Substitutions in a nanobody designed against bacterial 4-oxalomesaconate tautomerase

Target sequence: MTFDLASDLRAVPCILMRGGTSRGPFFLASDLPADIAARDRVLLAAMGSPDPRQIDGLGGAHPLTSKAGIVAPDTSGQADLAFTFAQLQPHADTVDTTPNCGNMLAAVVPFAIESGLIRPGADTTRVRVLTRNTGMLCDITVPTPGV

Starting nanobody sequence: QVQLVESGGGLVQAGGSLRLSCAASGRTSSILNMGWFRQAPGKEREIVGAISKTNDKTYYADSVRGRVTISRDYAQNTVYLQMNSLKPEDTAVYYCAAGKSIIVDEGIYPEDFDYWGQGTQVTVSS

Backbone model:
């Protein structure tokens, strides 16, 4: 967590990722508050919600551009990573983690490599991901040539 | 800072057993895996095995598979390496290592680990 003086500003590491036709900020769960209400406030602030125009945040003023990903190591023993998809709305102060998003799921492994959570394989990297929204297990293979 | 301290090394006859311990202290909450490496004189440091702290999945080098077991004690932040059927070629300095990245493939290298102990000597006599 980046330090900030006693102010309203707080720095939270994230990477803006593209997955399919979707994009949004991706976070390590360890960089977010463990308390879900506090976590959701960070996501809302990061996206600029509530505000139909999302002027103060990363959101694109449309539900399709108000998506966030949260990635963690899986502790259940079923997978390598756990993924939580968060759907926000420009005008609302809600965070919906009940649906999945296949497009955002596609960015999980690249994000995990870029953030240092996973070391890439020599030519390909294969990772099993548990989607915490629905409990689905996915095997994702990404090319990582030159590693 | 994370500090790793190995213990349990020594001299043992071929066919014997040893149990190595590695106690971790300091800021251990960021550690996602721990492992054991060994280095014989004139050789490169090589993986012996590793354990994920998130799901207890274990990995072993082919040269020791079936002869070693890695386990851990959550309450003591300690990882163990039980070595059985020891051979003279197992003679080496054994190092405990800890890393902040998840291990997802079978190739495990020293570069995957962020913290290292000082090592404990294991000598296997014929």

The site on the tautomerase comprised strand residues Pro73, Leu81, Arg126 and Val127, and loop residues Asp74, Thr75, Gly77, Asp80 and Gly116 to Arg119. All substitutions were in the nanobody, whose residues are numbered sequentially. Every structure and binding outcome described here was computed, not measured. Each mutant was made from, and compared with, the best design so far, called the incumbent.

With serine in place of Leu32 in CDR1 and glutamate in place of Asp105 in CDR3, predicted binding was impaired. Neither the starting design nor the mutant could be placed reliably on the target, so no contact explained the loss.

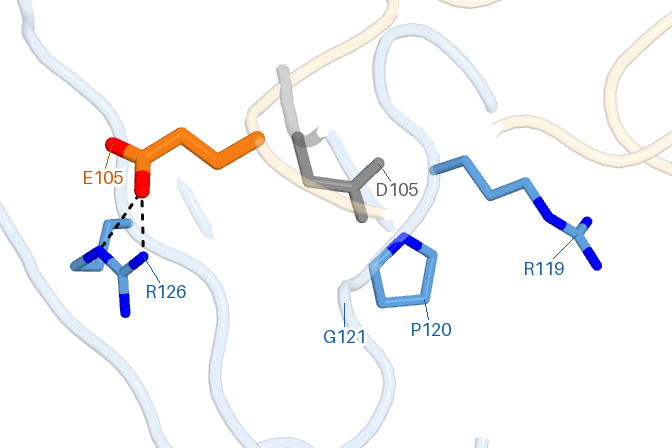
Glutamate in place of Asp105, with the old side chain gray, the new one orange, and target Arg119, Pro120, Gly121 and Arg126 blue. The close-ups each come from a single predicted structure, whose polar contacts are dashed; the text goes by what most predictions agree on, which may be fewer bonds.

Arginine in place of Lys57 in CDR2 weakened the predicted interaction. The positive charge was conserved, and the binding mode remained too uncertain to suggest a cause.

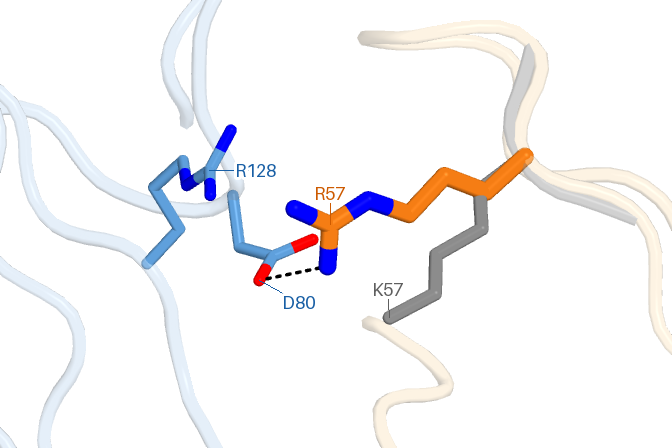
Arginine in place of Lys57, with target Asp80 and Arg128 and the old binder laid onto the new pose.

Judged against the incumbent, the mutant with glycine in place of Ile102 in CDR3 had a looser modelled hold. Glycine removed a hydrophobic side chain and may have made the loop more flexible, but there was no dependable complex to examine.

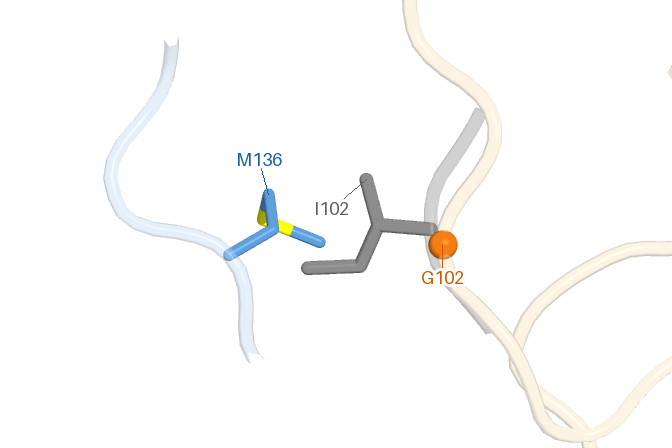
Glycine in place of Ile102, with target Met136 and the old binder laid onto the new pose.

With methionine in place of Ile102, predicted affinity was lower. The pose was again unresolved, although the result suggested that hydrophobicity alone could not replace the branched shape of isoleucine.

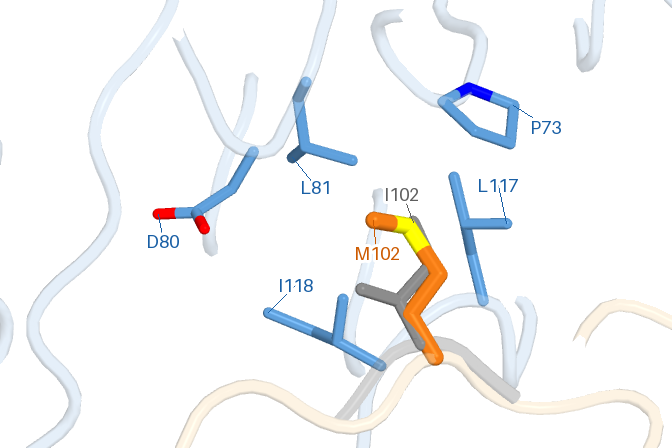
Methionine in place of Ile102, with target Pro73, Asp80, Leu81, Leu117 and Ile118.

Threonine in place of Ser101 and tyrosine in place of Gly107, both in CDR3, together made little difference to computed binding. No clear pose emerged, and the starting design remained the incumbent.

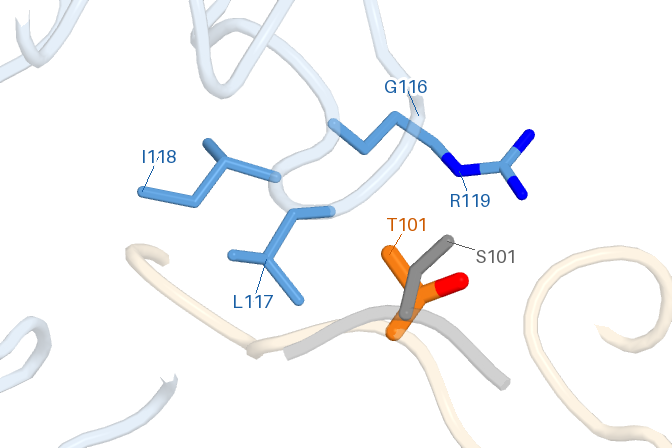
Threonine in place of Ser101, with target Gly116 to Arg119.

With glutamate in place of Asp105 alone, the nanobody was expected to hold the target more loosely than the incumbent did. Lengthening the acidic side chain was thus unfavorable even with binder Leu32 intact, for reasons the uncertain models did not reveal.

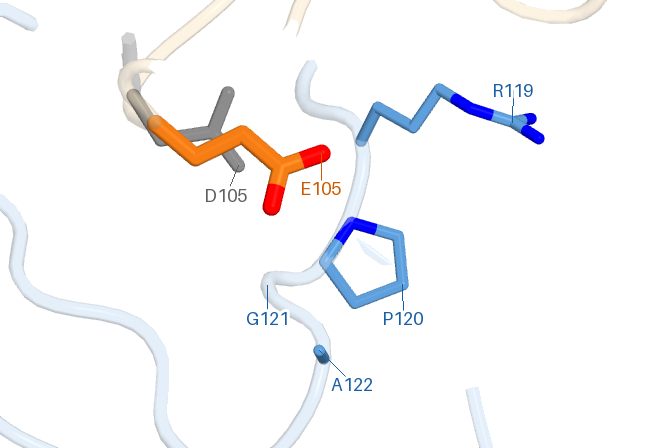
Glutamate in place of Asp105, with target Arg119 to Ala122.

With threonine in place of Asn33 in CDR1, predicted binding was improved, and this mutant became the incumbent. Thr33 made no consistent contact with the target, so its effect was probably indirect, perhaps through the β-branched side chain steadying the neighboring loops. The complex now had a well-defined pose, with CDR2 beside target Pro73 to Asp80 and CDR3 along target Leu117 to Ala122.

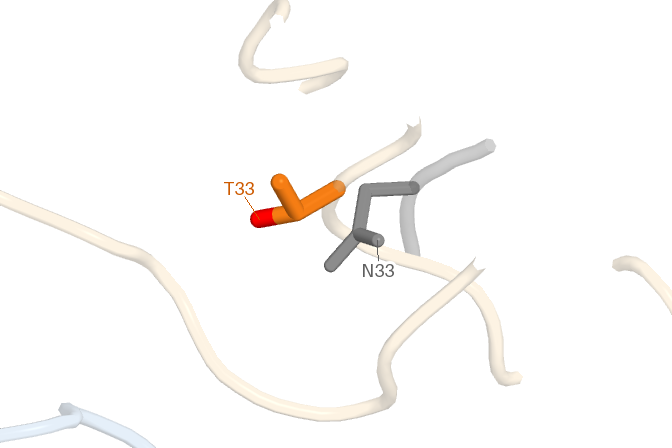
Threonine in place of Asn33, with no target residue near enough to be drawn.

Glycine in place of Asn55 in CDR2 greatly weakened the predicted interaction. The asparagine had rested against target Gly77 and hydrogen-bonded to target Asp80. Glycine had no side chain to offer that carboxylate, which may explain why the mutant lacked a reliable pose.

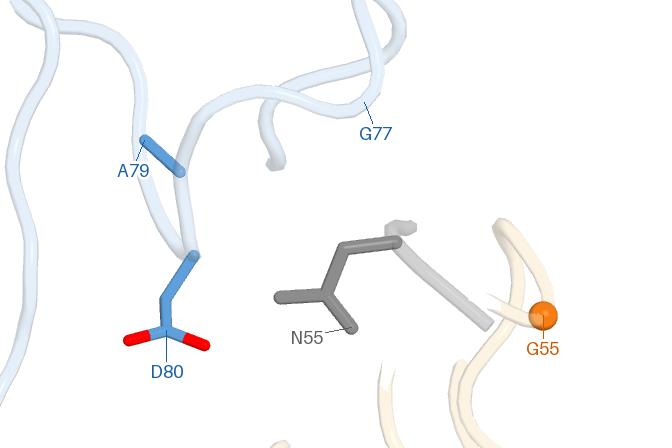
Glycine in place of Asn55, laid onto the earlier design's pose, with target Gly77, Ala79 and Asp80.

Relative to the incumbent, tryptophan in place of Ile102 gave a far looser modelled hold. The isoleucine had packed against target Ile118 while its backbone hydrogen-bonded to those of target Leu117 and Arg119. The mutant could not be placed with confidence, possibly because the bulky indole kept the two backbones apart.

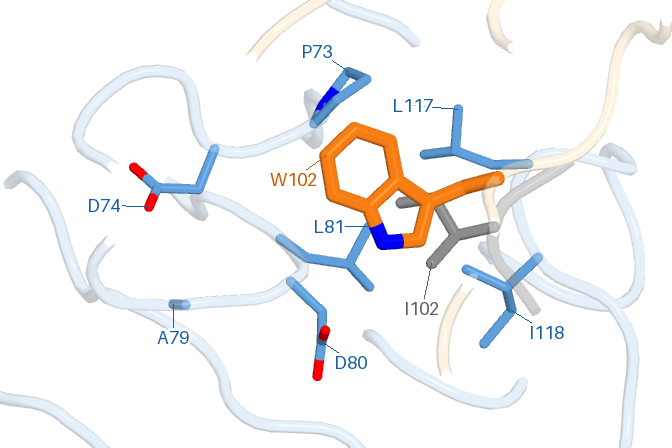
Tryptophan in place of Ile102, with target residues including Pro73, Asp80, Leu81 and Ile118.

With proline in place of Thr54 in CDR2 and asparagine in place of Asp105, predicted affinity was higher, and both were carried forward. Thr54 had touched target Pro73 and Asp74, whereas Pro54 lay against Pro73 and Thr75. The hydrogen bond from position 105 moved from the backbone of target Ala122 to that of Arg119. Binder Asn55 exchanged its bond to target Asp80 for one to the Asp74 backbone and met Thr75, while binder Ser101 gained contact with target Ile118. Binder Leu32 left target Pro73, and binder Ile102 lost its backbone bond to target Arg119. Proline may have stiffened CDR2, and an amide can donate hydrogen bonds that a carboxylate cannot, but neither substitution was tested alone.

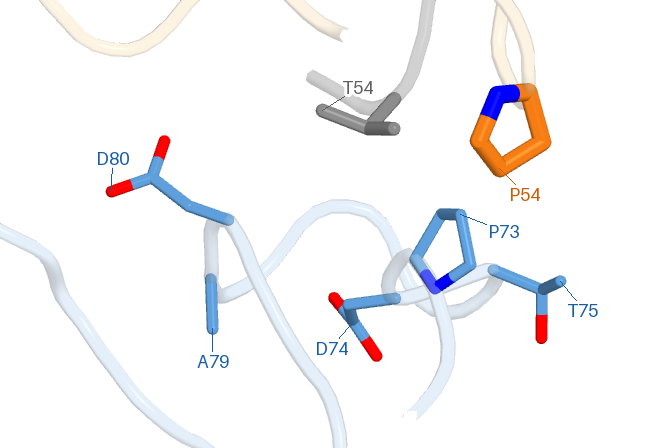
Proline in place of Thr54, with target residues including Pro73, Asp74 and Thr75.

Glycine in place of Asn55, valine in place of Ser101 and aspartate in place of Asn105 amounted to a large loss for predicted binding, and the pose became uncertain. Ser101 had touched target Ile118 and hydrogen-bonded to target Arg119 and the Gly116 backbone, and both asparagines had also bonded to the target backbone. Removing these side-chain donors was a plausible cause, although glycine at 55 had already been very damaging by itself.

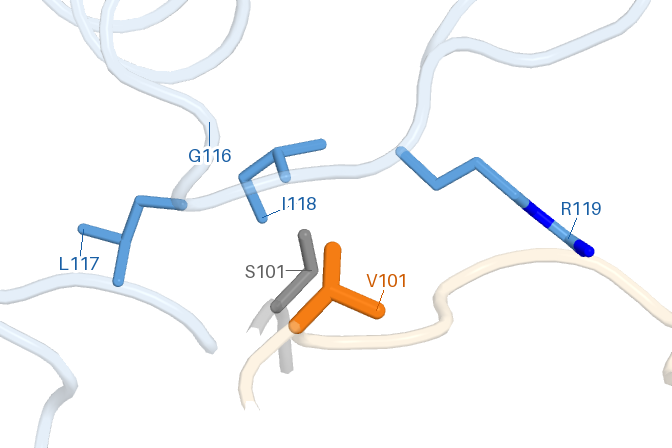
Valine in place of Ser101, with target Gly116 to Arg119.

With leucine in place of Lys53 in CDR2, and glutamate in place of Tyr109 and leucine in place of Asp112 in CDR3, the nanobody was expected to hold the target more tightly than the incumbent did. All three were kept. Positions 53 and 109 had no persistent target contact before or after, and Leu112 only grazed target Arg119, against which the aspartate had packed. Binder Leu32 returned to target Pro73, and binder Ile102 gained target Asp80 and Leu81, while binder Pro54 and Asn55 lost target Thr75 and the Asp74 backbone bond, respectively. Fuller packing around Ile102 may have supplied the gain, which could not be assigned to one substitution.

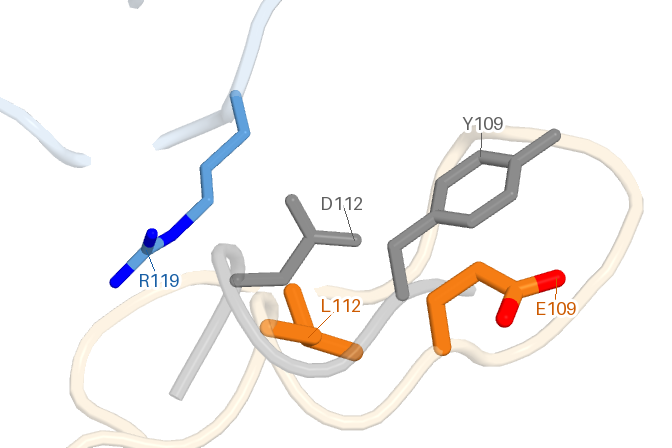
Leucine in place of Asp112 and glutamate in place of Tyr109, with target Arg119.

With tyrosine in place of Leu112, predicted binding was impaired. The tyrosine lay against target Arg119, but the backbone of binder Glu111 lost its hydrogen bond to that arginine, and binder Asn55 left target Thr75. The new contact apparently did not repay these losses.

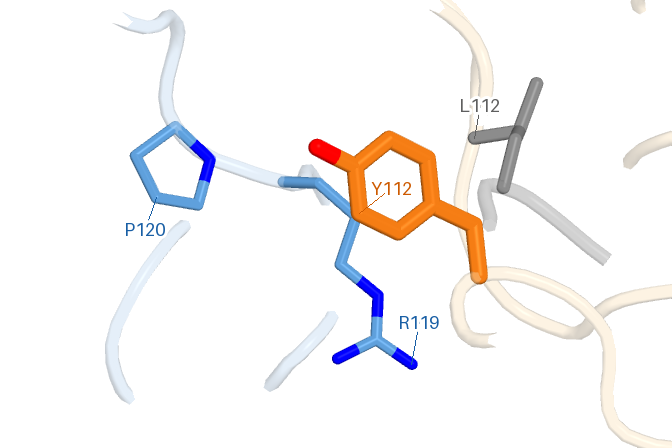
Tyrosine in place of Leu112, with target Arg119 and Pro120.

Tyrosine in place of Ile102, arginine in place of Val104 and phenylalanine in place of Leu112, all in CDR3, greatly weakened the modelled interaction. Tyr102 kept the backbone bond to target Leu117 and added a hydrogen bond to Asp80, but gave up the isoleucine's contacts with Pro73 and Leu81. Val104 had touched target Asp80 and Ile118; the arginine lost Ile118 and bonded to the Arg119 backbone. Phe112 packed against target Arg119, binder Asn105 lost its bond there, and binder Ser101 left target Ile118. Taken together, the new polar bonds seemed a poor exchange for nonpolar packing.

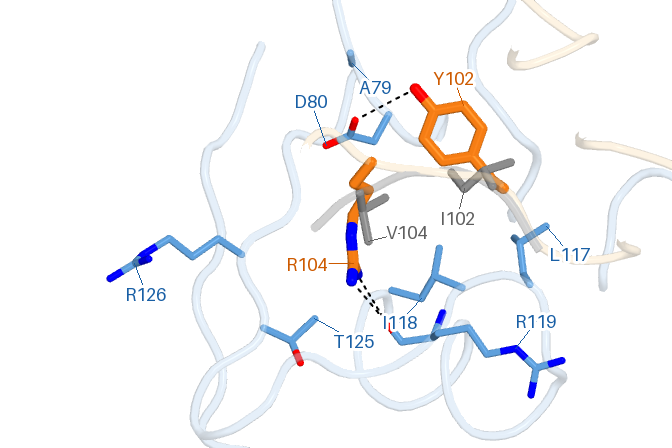
Tyrosine in place of Ile102 and arginine in place of Val104, with target residues including Asp80, Leu117, Ile118 and Arg119.

Judged against the incumbent, the mutant with glutamate in place of Leu112 had a looser predicted hold. Glutamate made fuller contact with target Arg119 and offered a complementary charge, and no other contact changed, so the contacts did not explain the loss. As with tyrosine, closer engagement of the arginine from this position brought no net benefit.

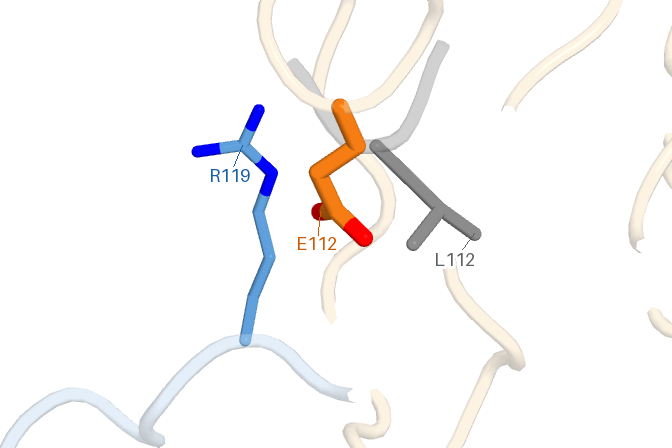
Glutamate in place of Leu112, with target Arg119.

With asparagine in place of Gly107, computed affinity was higher, and the mutant became the incumbent. Neither residue contacted the target consistently, but the hydrogen bond from binder Asn105 moved from the backbone of target Arg119 to that of Arg126. Asparagine may have favored a slightly different CDR3 conformation. Simply replacing glycine might not have sufficed, since the earlier double mutant with tyrosine here had shown no gain.

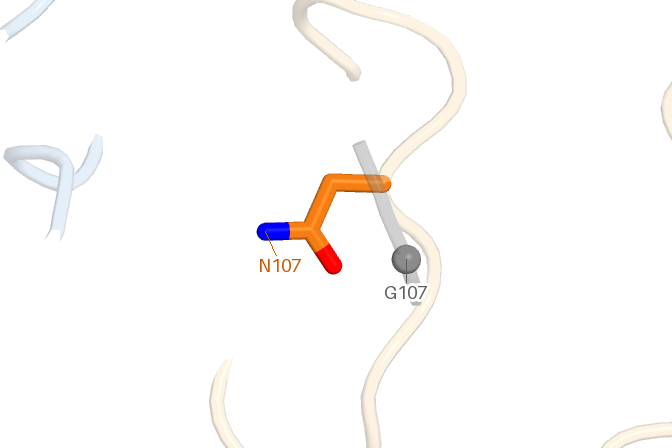
Asparagine in place of Gly107, with no target residue near enough to be drawn.

Glutamine in place of Pro54, threonine in place of Ser101 and tyrosine in place of Leu112 were together a large loss for predicted binding. Position 54 shifted from target Pro73 to Asp74. Thr101 kept the serine's contacts with target Gly116 and Ile118, and both it and Tyr112 pressed against target Arg119. Binder Ile102 gained packing with target Leu117 but lost Asp80 and Leu81, and binder Asn55 left target Thr75. This rearrangement may have caused the loss, although only the tyrosine had been shown to be unfavorable alone.

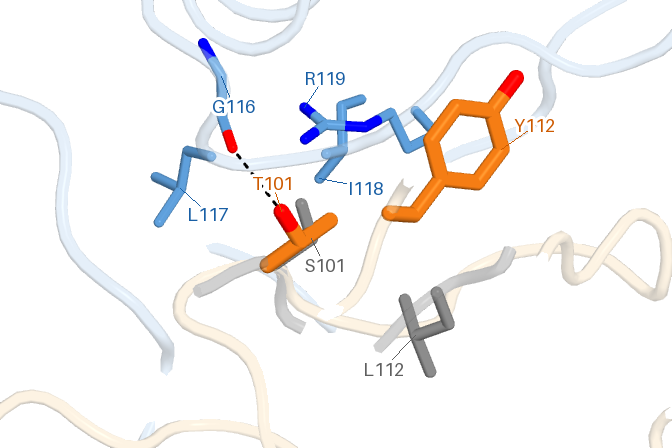
Threonine in place of Ser101 and tyrosine in place of Leu112, with target Gly116 to Arg119.

The best design overall carried Thr33, Leu53, Pro54, Asn105, Asn107, Glu109 and Leu112. It was predicted to bind far better than the starting nanobody, through a confidently modelled interface.

Final nanobody sequence: QVQLVESGGGLVQAGGSLRLSCAASGRTSSILTMGWFRQAPGKEREIVGAISLPNDKTYYADSVRGRVTISRDYAQNTVYLQMNSLKPEDTAVYYCAAGKSIIVNENIEPELFDYWGQGTQVTVSS

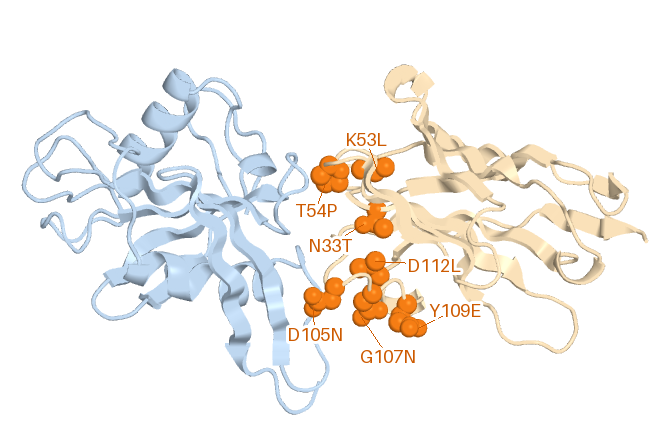
The final complex, with the target pale blue, the nanobody pale orange and the side chains that differ from the start as orange spheres.

The predictions favored compact, branched hydrophobic residues at the center of the interface. Binder Ile102 packed against target Pro73, Asp80, Leu81 and Ile118 and paired its backbone with that of Leu117, while binder Val104 also covered target Asp80 and Ile118. Small polar side chains suited the flanking positions, with binder Ser101 and Asn105 bonding to the backbones of target Gly116 and Arg126. At one edge, binder Leu32 and Pro54 offered nonpolar surfaces to target Pro73, and binder Asn55 met target Thr75. At another, target Arg119 formed a salt bridge with binder Asp114 and a hydrogen bond with the backbone of binder Glu111. Away from direct contact, the models preferred threonine at binder position 33 and asparagine at 107. They disfavored glycine at 55, glycine, methionine or tryptophan at 102, glutamate at 105, and a combination that put large polar residues at 102 and 104. At 112, they favored a leucine that only brushed target Arg119 over an aromatic or acidic side chain lying against it.